# Nanobody replacements against ADP-ribosylation/crystallin J1

The target, ADP-ribosylation/crystallin J1: MAGTAFGRLTSPPMTERRTESGTTTLWRPTGPEELALVEASGWTAWPPRLPEQPIFYPVLNEDYAVRIARDWNVPASGSGHVTRFEADTAFLARYPVRRAGGETILELWVPAEELTEFNRHIVGRIEVVREFHAPA

The starting nanobody binder, numbered sequentially: QVQLVESGGGLVQAGGSLRLSCAASGSIRNVLGMGWYRQAPGKQRELVATIIFFTTIYYADSVKGRFTISRDNAKNTVYLQMNSLKPEDTAVYYCRHMYIRRGSYDDYWGQGTQVTVSS

The predicted pose of the binder on its target:
Amino acid sequence: MAGTAFGRLTSPPMTERRTESGTTTLWRPTGPEELALVEASGWTAWPPRLPEQPIFYPVLNEDYAVRIARDWNVPASGSGHVTRFEADTAFLARYPVRRAGGETILELWVPAEELTEFNRHIVGRIEVVREFHAPA
Amino acid sequence: QVQLVESGGGLVQAGGSLRLSCAASGSIRNVLGMGWYRQAPGKQRELVATIIFFTTIYYADSVKGRFTISRDNAKNTVYLQMNSLKPEDTAVYYCRHMYIRRGSYDDYWGQGTQVTVSS
């Protein structure tokens, strides 16, 4: 499963007309503060990066996001959430798939200054698909 | 503020060895992973080796059997032992530490150390 989930399929020639747009599924593990800002956006946008965070990291594997949310966000913040969203595949071609580990530890590196435009290419809503909480 | 300081780069002949070190200048909590990336001129930065999720180690296919990643958690330091070096290993090598801060996924990068392997 290594490789690009959304290859560079800007096939050259013939798409001046209305074309079928494809979307690519992305995930992001998040803590309660970032999640609250996503909710405040109406579930349509990721917030600007914190100072000195030059890159926004959506990931390409749900299990990658689950491990972060469960095992790191919960101890750090009391809860962790896995979000899922769709983004235009053609737009994402500008971001090569990056490995952060094995074949299913894949992410995109979206520069902080490009995040406003990235948000405009999210299709539909950002959804919570997993939740984890510290034991009572 | 945490800074990552790489050392150990340099010029070496093919077949030689180098050991890279990357030390954090401060305490980092909730460390998710530590690793090495490299970037040759005109190419994208690529993963070389990583220790992620505490103990899981991965290597790029091009370096398996030649490079070994290790860490010293007490010193927040990651190492890359590079043996049997090839001209194709020539690149700037960057250290990455990934961690979670409340509400945010974050990392630090080193400034890079040049490795040049002459034929």

Every structure here was computed, and every gain, loss or tie in binding is a prediction rather than a measurement.

## Round 1: F53E+S104L

Predicted binding for the F53E+S104L variant was far weaker than for the starting design, which remained the current lead. In the binder's CDR2, F53 had nestled against target Y64, R67, I68, W72 and I105, while S104 in CDR3 only grazed the target. The variant yielded no reliable pose. A charged glutamate probably suited that largely hydrophobic patch poorly, though the leucine may have contributed.

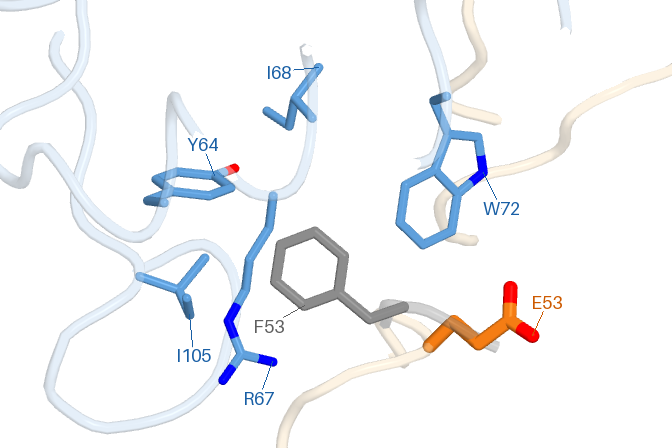
F53E beside target Y64, R67, I68, W72 and I105, with the old side chain gray, the new one orange and target residues blue. The close-ups each come from a single predicted structure, whose polar contacts are dashed; the discussion ignores those that don't recur across predictions.

## Round 2: L32F+T55A

When L32F+T55A was introduced, predicted binding improved, and both replacements were carried forward. In CDR1, phenylalanine touched target I68 and W72 as leucine had, perhaps covering them more fully. CDR2 position 55 had no persistent contact before or after. Elsewhere, binder L47 reached target A100, and binder S104 hydrogen-bonded to target E34. Neither replacement could be credited alone.

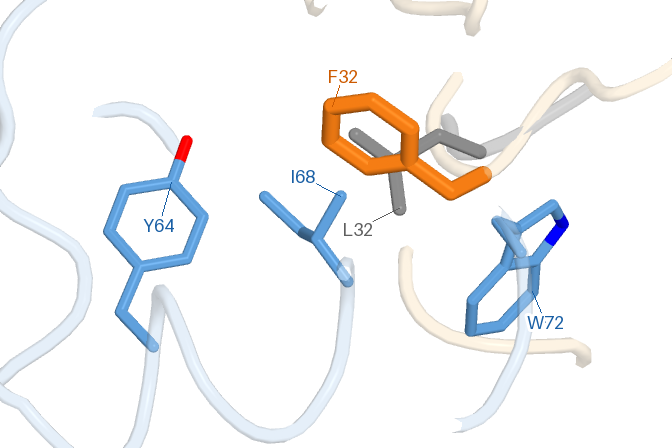
L32F with target Y64, I68 and W72.

## Round 3: M98V+G103N

With M98V+G103N in CDR3, the binder's computed affinity fell sharply, so the current lead stood. Valine lost methionine's faint contact with target Y64 and A100. Asparagine kept glycine's backbone hydrogen bond to target G31 and added contacts with P32, E33 and S77, but lost the bond to N73. Glycine's small size and flexibility may have mattered more than the added contacts.

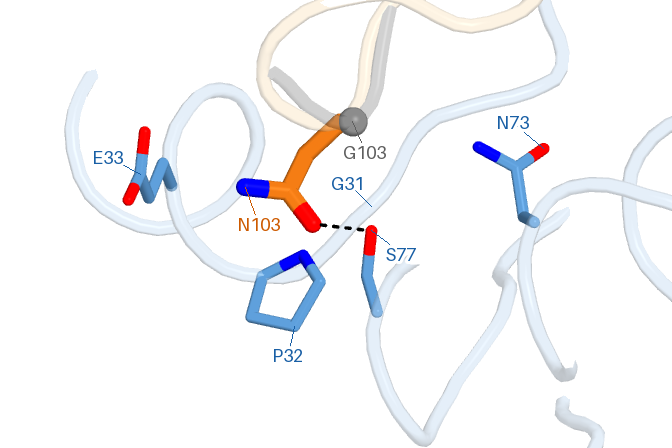
G103N among target G31, P32, E33, N73 and S77.

## Round 4: F54Y+I100D

Modelled binding for the F54Y+I100D variant was weaker than for the current lead, and it was dropped. CDR2 position 54 touched target W72 with either ring. In CDR3, aspartate stayed against W72 and hydrogen-bonded to target N73, but gave up isoleucine's contact with I68. Placing a charge beside hydrophobic side chains was a plausible cost.

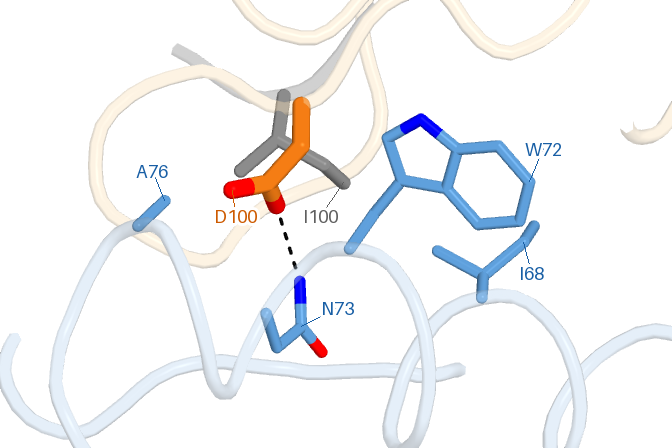
I100D near target I68, W72, N73 and A76.

## Round 5: T50M+F54N

Introducing T50M+F54N into CDR2 strengthened predicted binding, and this variant became the current lead. Threonine had hydrogen-bonded to the backbone of target A100, whereas methionine lay against that residue. Asparagine still touched target W72, so this contact did not require an aromatic ring. The contacts alone did not explain the gain.

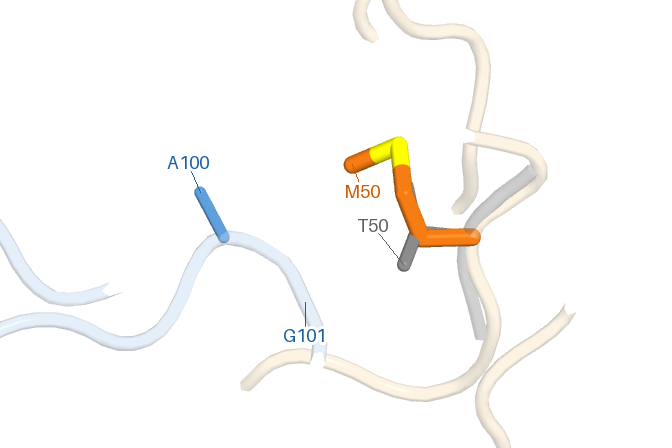
T50M beside target A100 and G101.

## Round 6: F53W+R96F

Carrying F53W+R96F, the binder was expected to lose much of its affinity, and the pair was discarded. No dependable pose emerged. Tryptophan may have been too bulky for F53's place among target Y64, R67, I68 and W72. In CDR3, R96 had hydrogen-bonded to target Y57 and formed a salt bridge with E107, and phenylalanine could do neither.

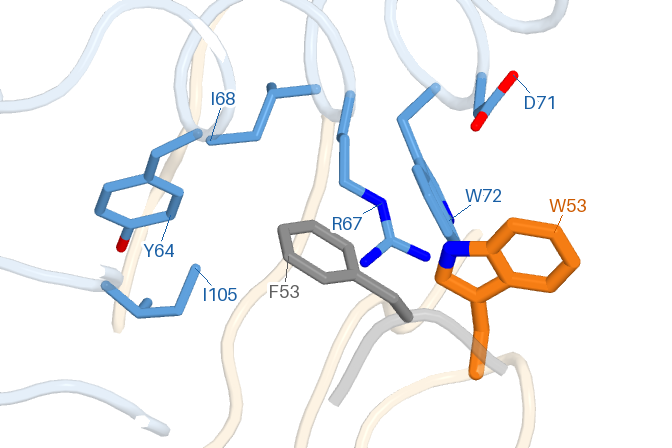
F53W laid onto the earlier design's pose, with target Y64, R67, I68, D71, W72 and I105.

## Round 7: F53P+Y105S

Computed binding for the F53P+Y105S variant was far below the current lead's, so neither replacement was kept. Of F53's partners, proline retained only target W72. In CDR3, Y105 had rested against target Y57 and I68 and hydrogen-bonded to Y64 and E107, while serine merely brushed R28. Binder V31 and N54 also lost touch with W72. Removing both rings probably left this surface poorly covered.

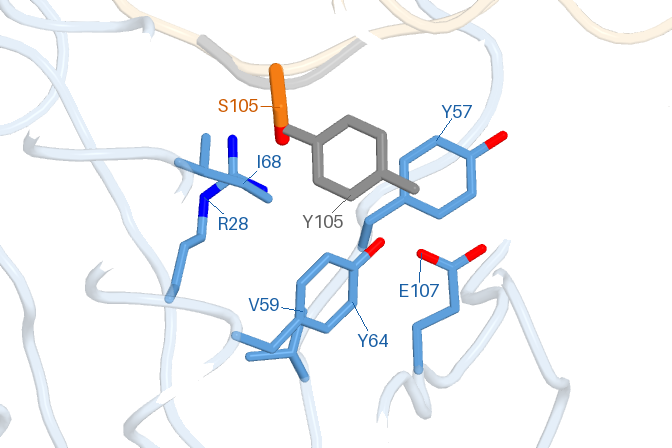
Y105S with target R28, Y57, V59, Y64, I68 and E107.

## Round 8: N54Y+D106F

When N54Y+D106F was introduced, predicted binding held about steady, and the current lead stayed. Tyrosine touched target W72 as asparagine had. In CDR3, phenylalanine extended aspartate's contact with target Q53 to L50 and E52, and binder R102 gained a salt bridge with target E33. The wider contact brought no net benefit, though the replacements could have offset each other.

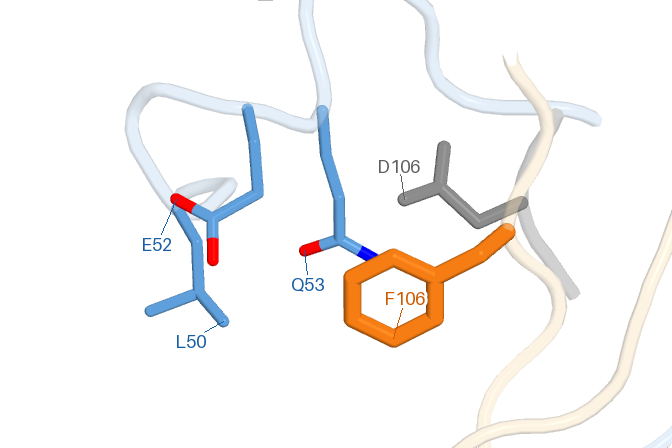
D106F beside target L50, E52 and Q53.

## Round 9: R96Y+S104D

With R96Y+S104D, the binder's modelled affinity dropped steeply, and the variant, which had no trustworthy pose, was set aside. Tyrosine removed the charge that had paired binder R96 with target E107. Aspartate put a negative charge where serine had lightly touched target R28, E34 and Q53, possibly repelling E34. Either could have hurt.

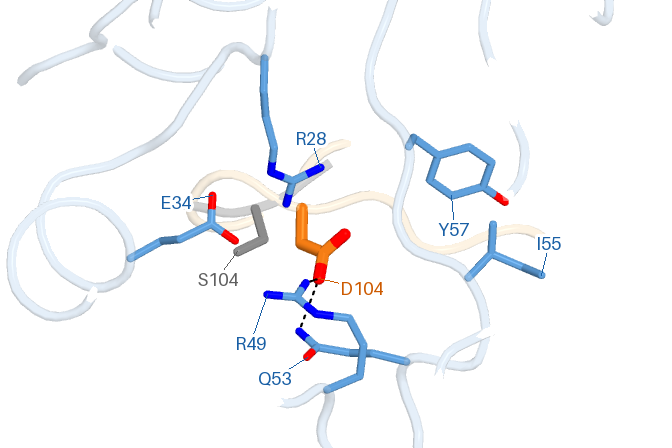
S104D near target R28, E34, R49, Q53, I55 and Y57.

## Round 10: R96W

Predicted binding for the R96W variant was far weaker than for the current lead, which was retained. Again no pose was reliable, and this time position 96 alone was responsible. As with phenylalanine and tyrosine, a neutral ring apparently could not stand in for a flexible, positive side chain beside target Y57 and E107.

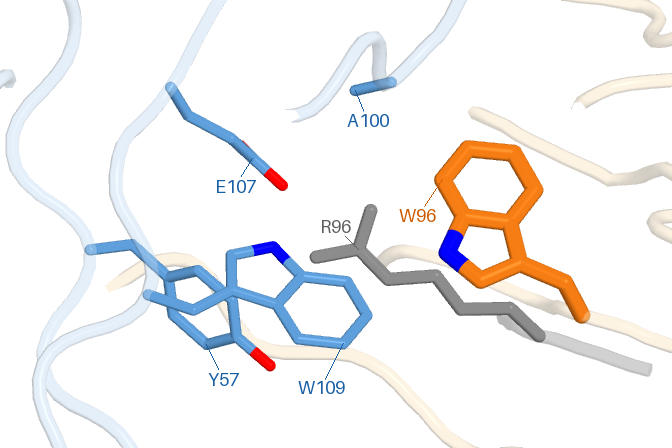
R96W with target Y57, A100, E107 and W109.

## Round 11: M50T

When M50T was introduced, computed binding stayed about level, and methionine was kept. Threonine restored the hydrogen bond to the backbone of target A100 in place of methionine's packing, and binder I52 reached target I105. Since either residue served, the gain in round 5 probably owed more to F54N.

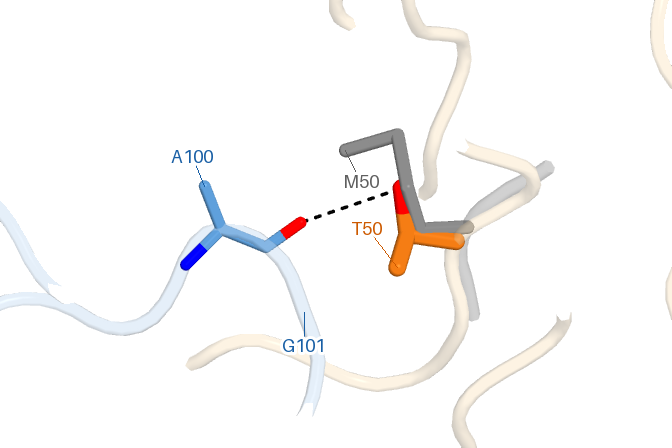
M50T beside target A100 and G101.

## Round 12: Y58R+R101Y

Bearing Y58R+R101Y, the binder was predicted to bind much more weakly, and the current lead stood. At CDR2 position 58, arginine lay against target G101 and G102 as tyrosine had. In CDR3, Y101 lost arginine's salt bridge with target E52 and only skimmed L50 and Q53. That loss was a likely cause, although a flat ring may also have suited the target's glycines better.

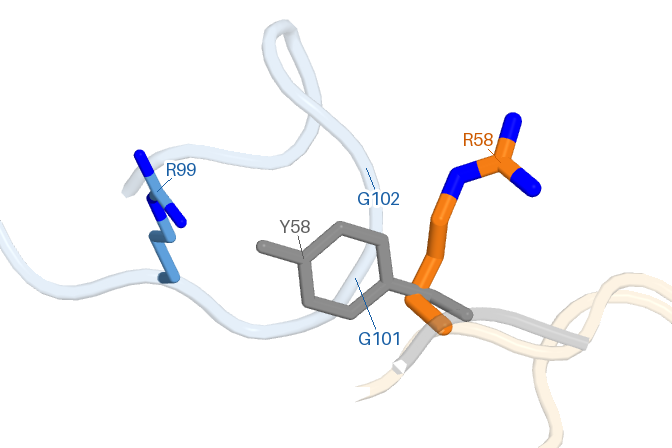
Y58R near target R99, G101 and G102.

## Round 13: F32V+Y105K

Modelled binding for the F32V+Y105K variant was roughly level with the current lead, so it was not adopted. Valine kept target W72 but lost I68. Lysine gave up tyrosine's contacts with target Y57 and Y64, yet still touched I68 and formed a salt bridge with E107. Unlike serine, it could reach both, which may have compensated for the losses.

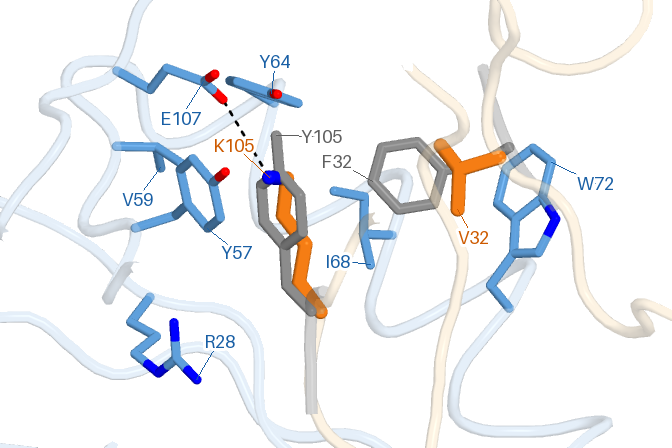
F32V+Y105K with target R28, Y57, V59, Y64, I68, W72 and E107.

## Round 14: R96K+G103N

Introducing R96K+G103N greatly weakened predicted binding, and both were rejected. Lysine preserved the salt bridge with target E107 but lost Y57. Asparagine again lost the bond to target N73, this time bonding to the backbone of E34. Its presence in both this round and round 3 made G103N a suspect, but lysine was not cleared.

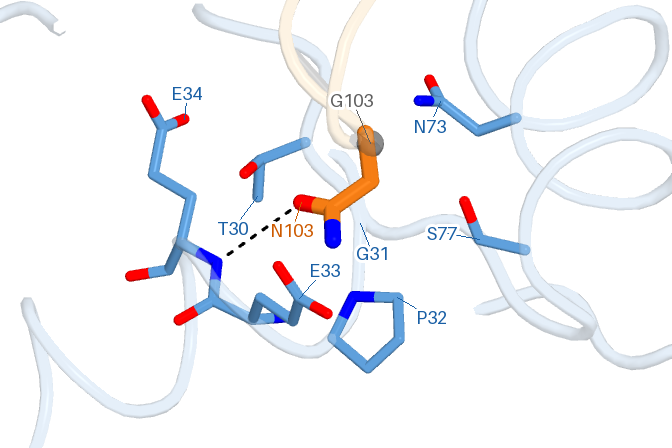
G103N among target T30, G31, P32, E33, E34, N73 and S77.

## Round 15: D107S

With D107S in CDR3, the binder's expected affinity rose, and the variant became the current lead. Serine still touched target Y57, without aspartate's hydrogen bond. Binder Y105 gained a backbone hydrogen bond to target R28, and binder I100 reached target N73. Binder R96 lost Y57 and binder V31 lost W72, so those contacts appeared dispensable. Removing a negative charge from a loop facing target glutamates may have helped.

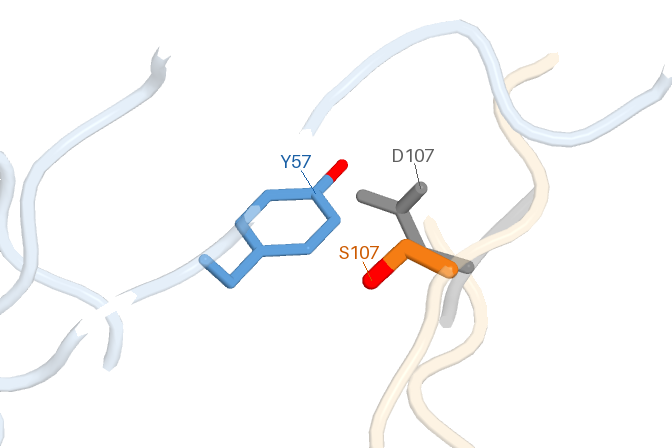
D107S beside target Y57.

## The final design

The best design combined L32F+T50M+F54N+T55A+D107S. It had a confidently modelled interface and was predicted to bind far better than the start.

Its sequence: QVQLVESGGGLVQAGGSLRLSCAASGSIRNVFGMGWYRQAPGKQRELVAMIIFNATIYYADSVKGRFTISRDNAKNTVYLQMNSLKPEDTAVYYCRHMYIRRGSYDSYWGQGTQVTVSS

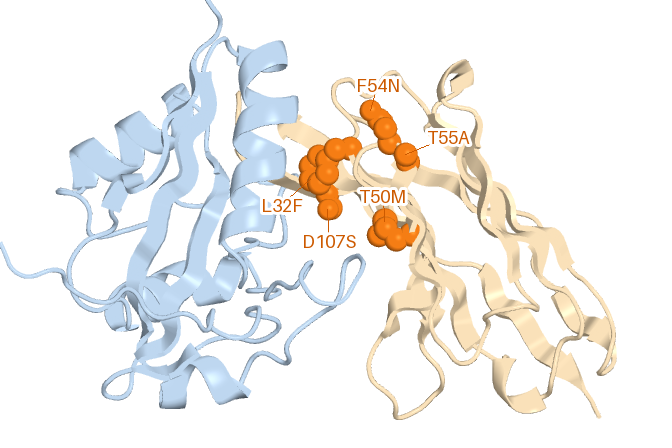
The whole final complex, with the target pale blue, the binder pale orange and side chains that differ from the start as orange spheres.

## What the target wants

The predictions favor hydrophobic cover for the target's helical patch around I68 and W72, supplied by binder F32, F53 and I100. Every variant that replaced F53 fared far worse, though each carried a second change. Beside it, position 54 did well with the smaller, polar asparagine.

They also favor positive side chains facing the target's glutamates: binder R96 with E107, R101 with E52 and R102 with E33. Binder position 105 seems to need a long reach toward target I68 and E107, from tyrosine or perhaps lysine. Glycine appears to suit position 103, and serine was preferred over aspartate at 107.

Position 50 accepted methionine or threonine. Binder Y58 and the untested framework residues Y37, Q44, R45, L47 and W109 completed the interface along the target's stretch from P96 to W109.

The predictions argue against an aromatic ring at binder position 96 and, less certainly, against asparagine at 103 or new negative charges at 53, 100 and 104. Extra contacts alone did not guarantee stronger predicted binding.